User: How can a small protein cover a long, greasy stretch of helical surface while also satisfying the charged residues around it? The target is a metal-dependent amidase/aminoacylase/carboxypeptidase family protein from Actinomycetaceae, and the design is a 71-residue minibinder.

Target sequence: MTEEDRMNGAGEEFHEVRRQVVDRLMQIRFMESGHVGASEADRERVWAEFYDAAPEDLQYLFDTVDVLVDWIVAAASVAVQIRDTRGVASMLEREAAIDELADFLEDKAEQLKPGVES

Starting binder: DRREAFAFLIFRLMLLRLRADFVFSLASRLRKPLSDDDVDAVADIVSSTASEVLASRSELVDEFREIISSS

Predicted complex (target, then binder):
């Protein structure tokens, strides 16, 4: 399986996992608040659901974070190059590098957007 | 004990994602006319964020490996 195959649908899948994790964490905080109508069984169920999912969520999040870190390191490499060429490279060369950085960041921002489903 | 460790890792990975989102949001600023100072400021932000995110990933990877190997 190639890296490109892993990236297909990565943004939509990541946001679904994030939504599920946030929902579980919010349910836990709600149960911890002492809310009327919350039972000890409800609290235990919410925690059990969180811990049952945690190993798979962690593996997925680490894999996704590795990709994000690679993207940011690549962006930083271009950014340092742009900074280091100040006063040396032509305006045209600097503008081309800025456009490349902007294209890269915009493409990644688009992949990271939440899906249209709610 | 391990459940708490998993919860901390998940929380910290989510925070790391938020740092990355800020960097990628800078694309729209790069589309506007920029002075050389503005360009260098964005480059500094991207570079410093890369350093912080890389260090955080290394810490979280080590913690994850310890949890797995201690089972």
């Amino acid at each position: 399986m190639t890296e490109e195959d892993r990236m297909n649908g990565a943004g939509e899948e990541f946001h679904e996992v994030r939504r599920q994790v946030v929902d579980r964490l919010m349910q836990i905080r709600f149960m911890e608040s002492g809310h009327v109508g919350a039972s000890e069984a409800d609290r235990e169920r919410v925690w059990a659901e969180f811990y049952d999912a945690a190993p798979e969520d962690l593996q997925y999040l680490f894999d996704t974070v590795d990709v994000l870190v690679d993207w940011i390191v690549a962006a930083a490499s271009v950014a340092v190059q742009i900074r280091d060429t100040r006063g040396v490279a032509s305006m045209l060369e600097r503008e081309a590098a800025i456009d490349e950085l902007a294209d890269f960041l915009e493409d990644k921002a688009e992949q990271l957007k939440p899906g249209v489903e709610s | 004990d391990r459940r708490e460790a998993f919860a901390f890792l998940i929380f910290r990975l989510m925070l790391l994602r938020l740092r990355a989102d800020f960097v990628f949001s800078l694309a729209s600023r790069l589309r506007k006319p920029l002075s050389d100072d503005d360009v260098d400021a964005v480059a500094d932000i991207v570079s410093s964020t890369a350093s912080e995110v890389l260090a955080s990933r290394s810490e979280l990877v080590d913690e994850f490996r310890e949890i797995i190997s201690s089972s």

Model: It has to match shape and charge together. This binder lays two helices against the target's nonpolar side chains and forms salt bridges alongside them. All structures and binding changes discussed here are computed predictions, with no laboratory measurement behind them. Each variant is compared with the reference, meaning the best design up to that point.

User: What happens with lysine in place of Arg3?

Model: Affinity is expected to stay about the same. In the binder's first helix, Arg3 rests against target Tyr51, and lysine keeps that contact while also reaching Trp47. Either long, positive side chain seems to serve, so the starting design remains the reference.

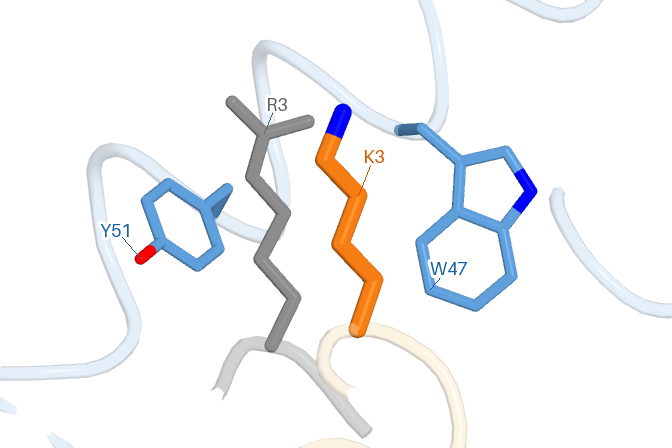
Lysine (orange) in place of binder Arg3 (gray), with target Trp47 and Tyr51 (blue). Throughout, dashed lines are the polar contacts of just the one model drawn; the description keeps to bonds found in a majority of the models.

User: And glycine in place of Asp40?

Model: Little change in affinity is predicted, and the reference stands. Asp40, in the second helix, lies against target Arg83 and forms salt bridges with Arg86 and Arg94. Glycine only grazes Arg83, and binder Asp37 loses its own bridge. New nonpolar contacts, from binder Leu34 and Val39 to target Ile98 and Ile82 respectively, may compensate.

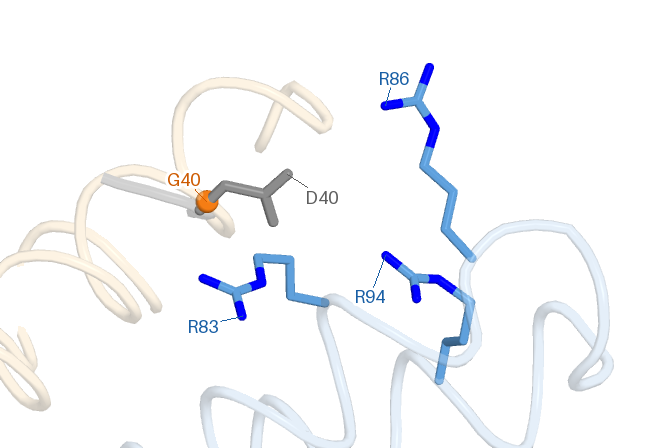
Glycine in place of binder Asp40, with target Arg83, Arg86 and Arg94.

User: What about valine in place of Ile10?

Model: This is expected to leave affinity essentially unchanged, so isoleucine stays. The shorter side chain still meets target Phe50 and Leu58 from the first helix, but no longer reaches Ala54. A branched hydrophobic residue of either length appears adequate.

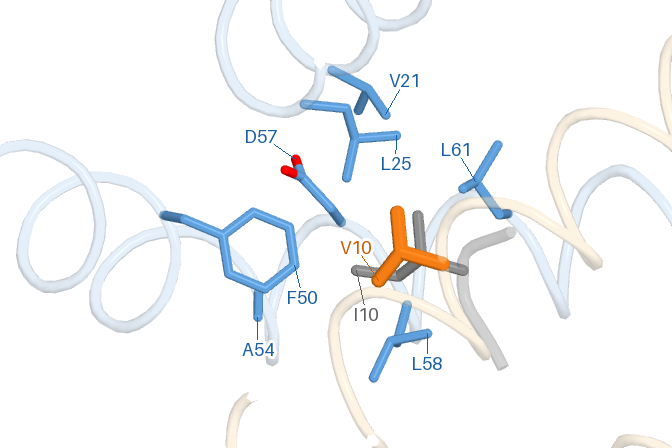
Valine in place of binder Ile10, with target Phe50, Ala54 and Leu58.

User: How does alanine in place of Phe24 fare?

Model: It is expected to enhance affinity, and this variant becomes the reference. The ring projects from the first helix among target Trp71, Ile72, Leu105, Lys108, Ala109 and Leu112. Alanine retains only Trp71, Lys108 and Ala109, but its neighbours gain: binder Asp21 meets target Leu112, binder Val23 meets Trp71, and binder Arg17 hydrogen-bonds to the backbone of target Gly9. Removing the bulky ring plausibly lets the surrounding helix settle more comfortably.

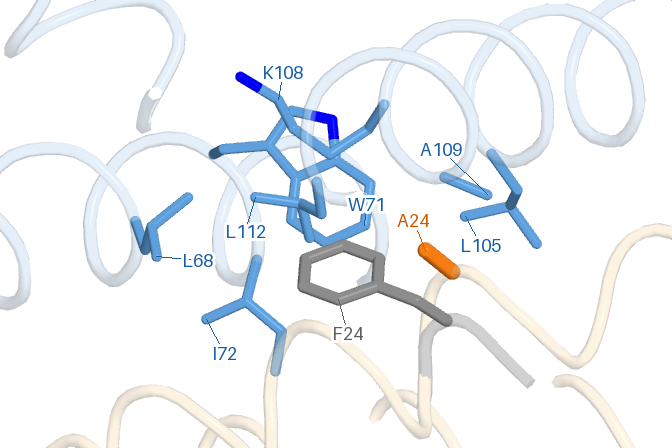
Alanine in place of binder Phe24, with target Trp71, Ile72, Leu105, Lys108, Ala109 and Leu112.

User: With Ala24 carried forward, what does tyrosine in place of Asp36 do?

Model: A large reduction in affinity is expected. At the start of the second helix, Asp36 touches target Arg86 and pairs with Arg94. The variant cannot be placed on the target with confidence, so its contacts are unknown. Trading a compact negative charge for a bulky neutral ring beside these arginines is a possible cause, and aspartate is retained.

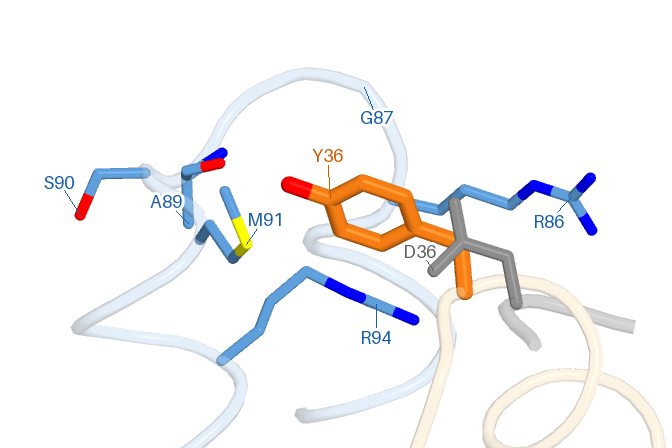
Tyrosine in place of binder Asp36, overlaid on the reference pose, with target Arg86, Met91 and Arg94.

User: What about tyrosine in place of Leu30?

Model: That substitution is expected to reduce affinity and is set aside. Leu30, late in the first helix, nestles against target Ile98, Leu101 and Ala102, whereas tyrosine merely brushes Ile98. The rigid, polar-tipped ring probably fits this aliphatic patch poorly, and a new hydrogen bond from binder Ser28 to target Glu106 does not make up the difference.

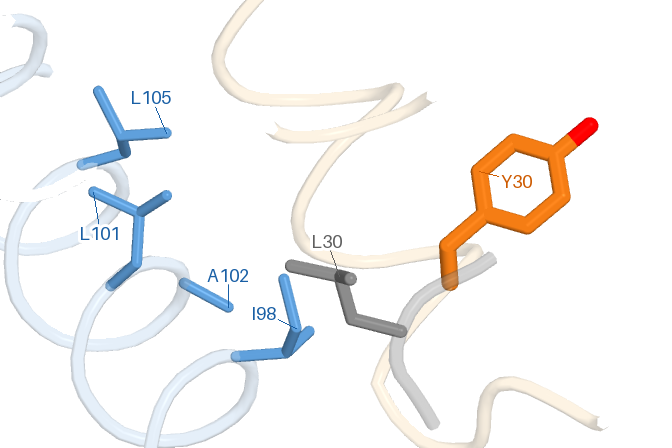
Tyrosine in place of binder Leu30, with target Ile98, Leu101, Ala102 and Leu105.

User: And lysine in place of Asp37?

Model: Reduced affinity is the prediction, so Asp37 stays. This second-helix aspartate forms a salt bridge with target Arg86, while lysine finds no lasting partner. The bridge also disappears in the Gly40 variant without evident cost, so putting a positive charge near the arginine may matter more than losing the pair.

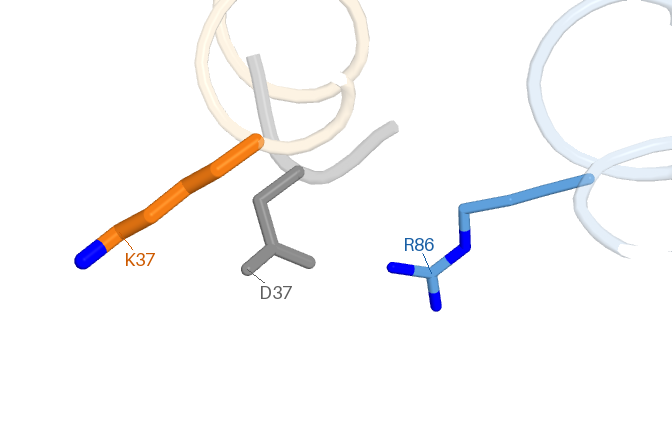
Lysine in place of binder Asp37, with target Arg86.

User: What comes of histidine in place of Ala7?

Model: It is expected to reduce affinity sharply and is not kept. Ala7 faces target Phe50 from the first helix, and histidine additionally reaches Leu25. Farther along, however, binder Leu13 loses target Val65, and binder Arg17 loses target Gly9 and Leu112. The larger side chain may act as a wedge that disturbs the helix's seating.

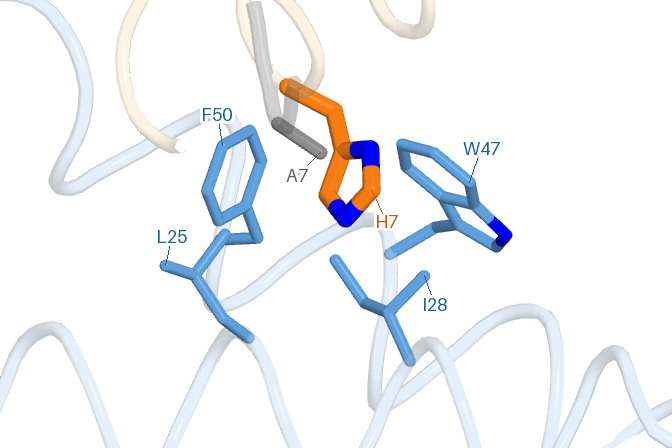
Histidine in place of binder Ala7, with target Leu25, Ile28, Trp47 and Phe50.

User: How about glutamine in place of Leu16?

Model: The variant is expected to have greatly reduced affinity, and leucine remains. Leu16, midway along the first helix, sits against target Val65. With glutamine, no reliable bound arrangement emerges. One inference is that a polar amide is costly to bury against this nonpolar surface.

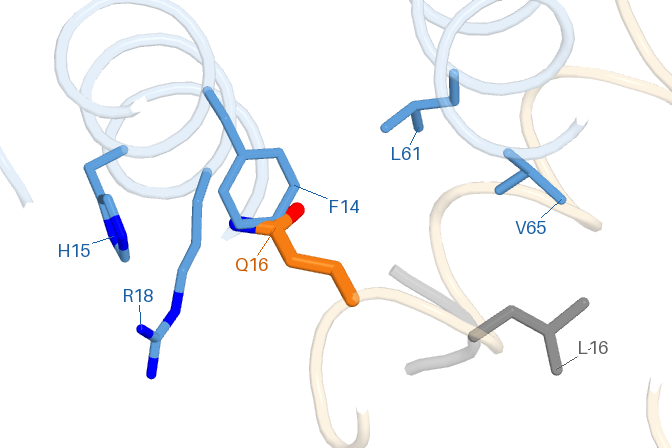
Glutamine in place of binder Leu16, overlaid on the reference pose, with target Phe14, Leu61 and Val65.

User: What does phenylalanine in place of Ala27 do?

Model: It is predicted to reduce affinity, leaving the reference as it is. Ala27, in the first helix, lies against target Leu105 and Glu106. Phenylalanine touches Ala102 and Leu105 instead, and although binder Pro33 and Val39 gain contacts, the more distant Leu9, Met14 and Arg17 lose some. This suggests that the binder shifts to accommodate the ring.

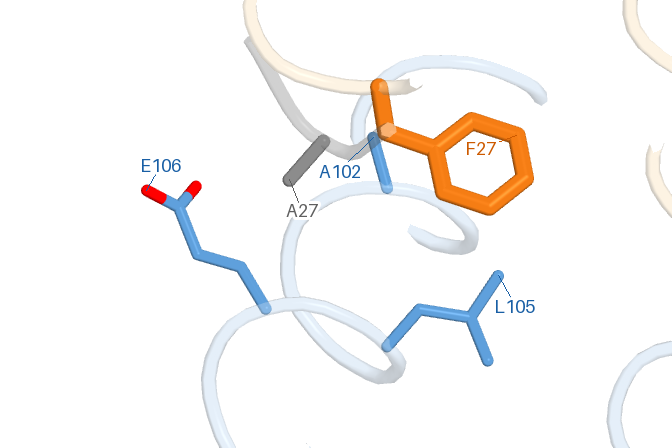
Phenylalanine in place of binder Ala27, with target Ala102, Leu105 and Glu106.

User: And isoleucine in place of Val46?

Model: Enhanced affinity is expected, so Ile46 joins Ala24 in the reference. Both valine and isoleucine contact target Ala75, Ala76 and Ala79 from the second helix. Those small residues probably leave space that the extra carbon fills. Elsewhere, binder Arg31 gains a salt bridge with target Asp99 and binder Ala50 reaches target Val73, which may also contribute.

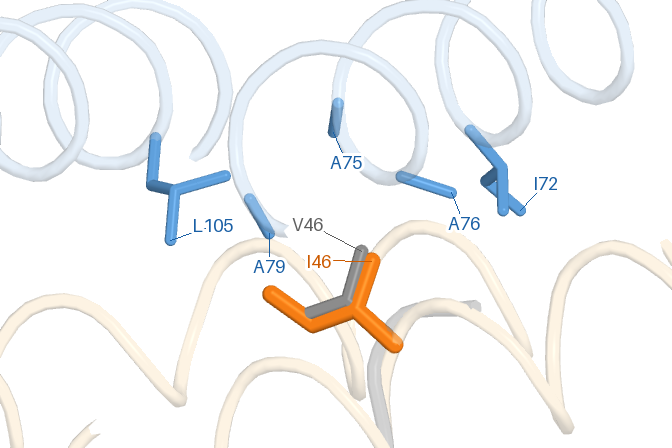
Isoleucine in place of binder Val46, with target Ala75, Ala76 and Ala79.

User: What happens with glutamate in place of Phe11?

Model: This substitution is expected to reduce affinity and is dropped. Phe11, in the first helix, covers target Leu25, whereas glutamate forms a salt bridge with target Arg29. An ion pair must compete with water, and this one apparently does not repay the lost hydrophobic contact.

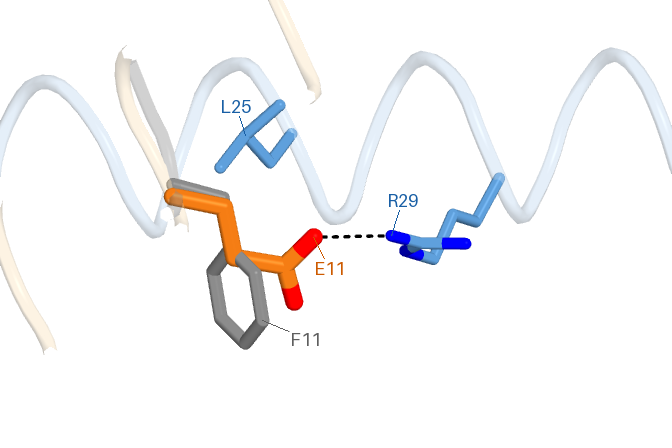
Glutamate in place of binder Phe11, with target Leu25 and Arg29.

User: What about glutamine in place of Ala27?

Model: A steep reduction in affinity is predicted, so alanine stays. Its contacts with target Leu105 and Glu106 cannot be compared with glutamine's, because the variant's placement is too uncertain. Together with the phenylalanine result, this points to limited room for a larger side chain, whether polar or aromatic.

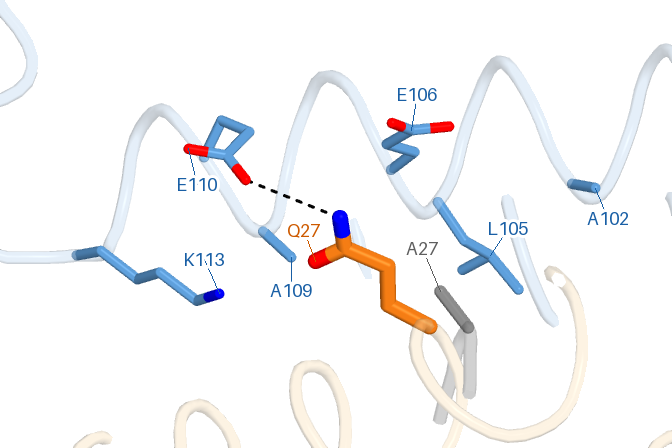
Glutamine in place of binder Ala27, overlaid on the reference pose, with target Leu105, Glu106 and Ala109.

User: How does lysine in place of Arg3 fare in the current reference?

Model: Again, expected affinity hardly moves, and arginine is kept. Both side chains now lie against target Trp47 and Tyr51. The variant adds a hydrogen bond from its backbone to Tyr51, with no apparent benefit.

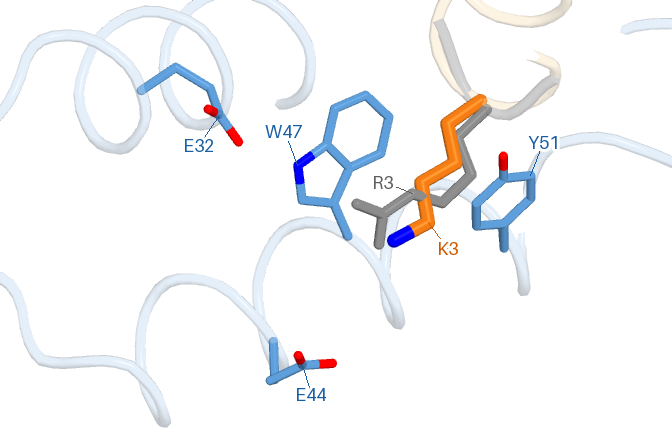
Lysine in place of binder Arg3, with target Glu32, Glu44, Trp47 and Tyr51.

User: And alanine in place of Leu34?

Model: The substitution is predicted to be roughly neutral for affinity, so the reference holds. Position 34 is in the loop between the binder's helices, where neither side chain keeps steady contact with the target. That probably explains the tolerance, despite some reshuffled contacts elsewhere.

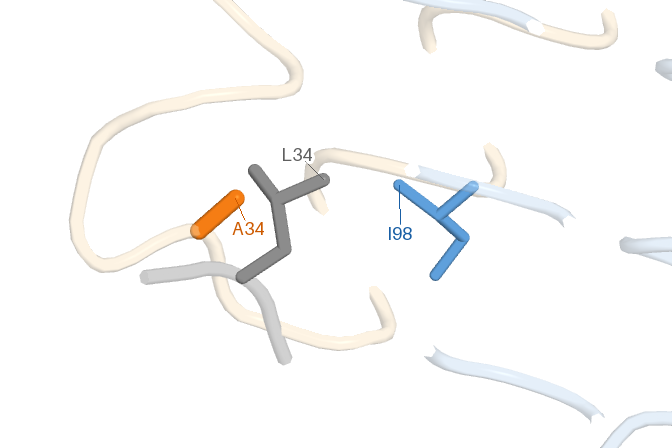
Alanine in place of binder Leu34, with target Ile98.

User: What does tyrosine in place of Leu16 do?

Model: It is expected to reduce affinity and is not adopted. Tyrosine preserves leucine's contact with target Val65 and extends to Val69. Despite other gains nearby, binder Arg17, Leu18 and Asp21 lose their respective contacts with target Leu68, Phe14 and Leu112. Since glutamine also fares poorly, the site seems to prefer a moderately sized, wholly nonpolar side chain.

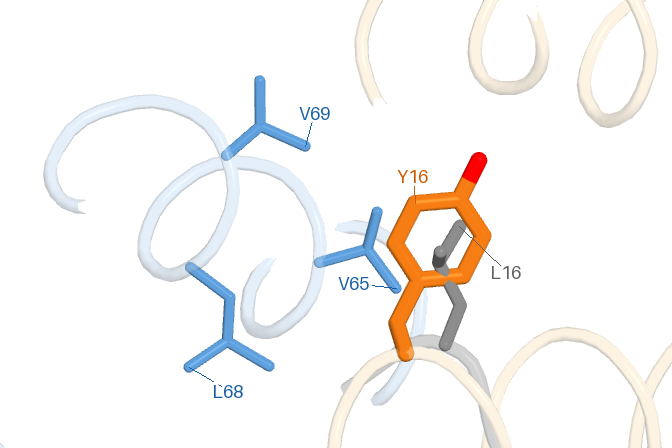
Tyrosine in place of binder Leu16, with target Val65, Leu68 and Val69.

User: Which design is best overall?

Model: The one with alanine in place of Phe24 and isoleucine in place of Val46. Together they are expected to enhance affinity greatly over the start.

Final binder: DRREAFAFLIFRLMLLRLRADFVASLASRLRKPLSDDDVDAVADIISSTASEVLASRSELVDEFREIISSS

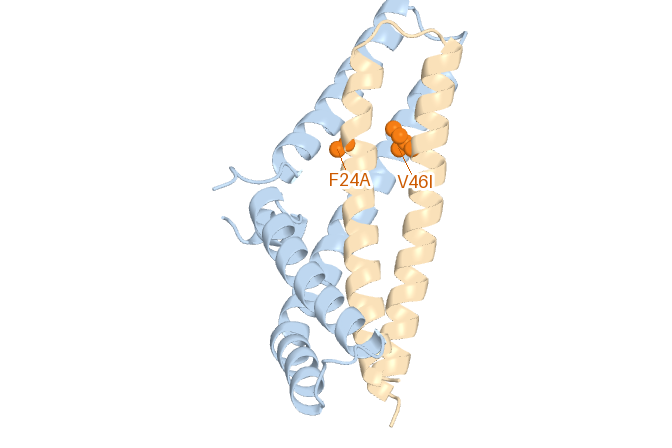
The final complex, with the target pale blue, the binder pale orange, and binder Ala24 and Ile46 as orange spheres.

User: What does this target want from a binder?

Model: The predictions favor a hydrophobic face with carefully sized side chains. On the binder, that means leucine at 16 against target Val65, leucine at 30 against target Ile98, Leu101 and Ala102, and phenylalanine at 11 over target Leu25. Isoleucine at 46 suits the target's alanine patch, while positions 7, 24 and 27 do best with alanine among the residues compared.

They also favor aspartates at binder positions 36 and 37, facing target Arg94 and Arg86. Binder positions 3, 10, 34 and 40 tolerate the substitutions examined. The changes to avoid, on these predictions, are bulk at the alanine positions, polar or charged groups in the hydrophobic face, and loss of the negative charge at 36 or 37. A side chain that gains a contact of its own can still leave the whole interface worse off.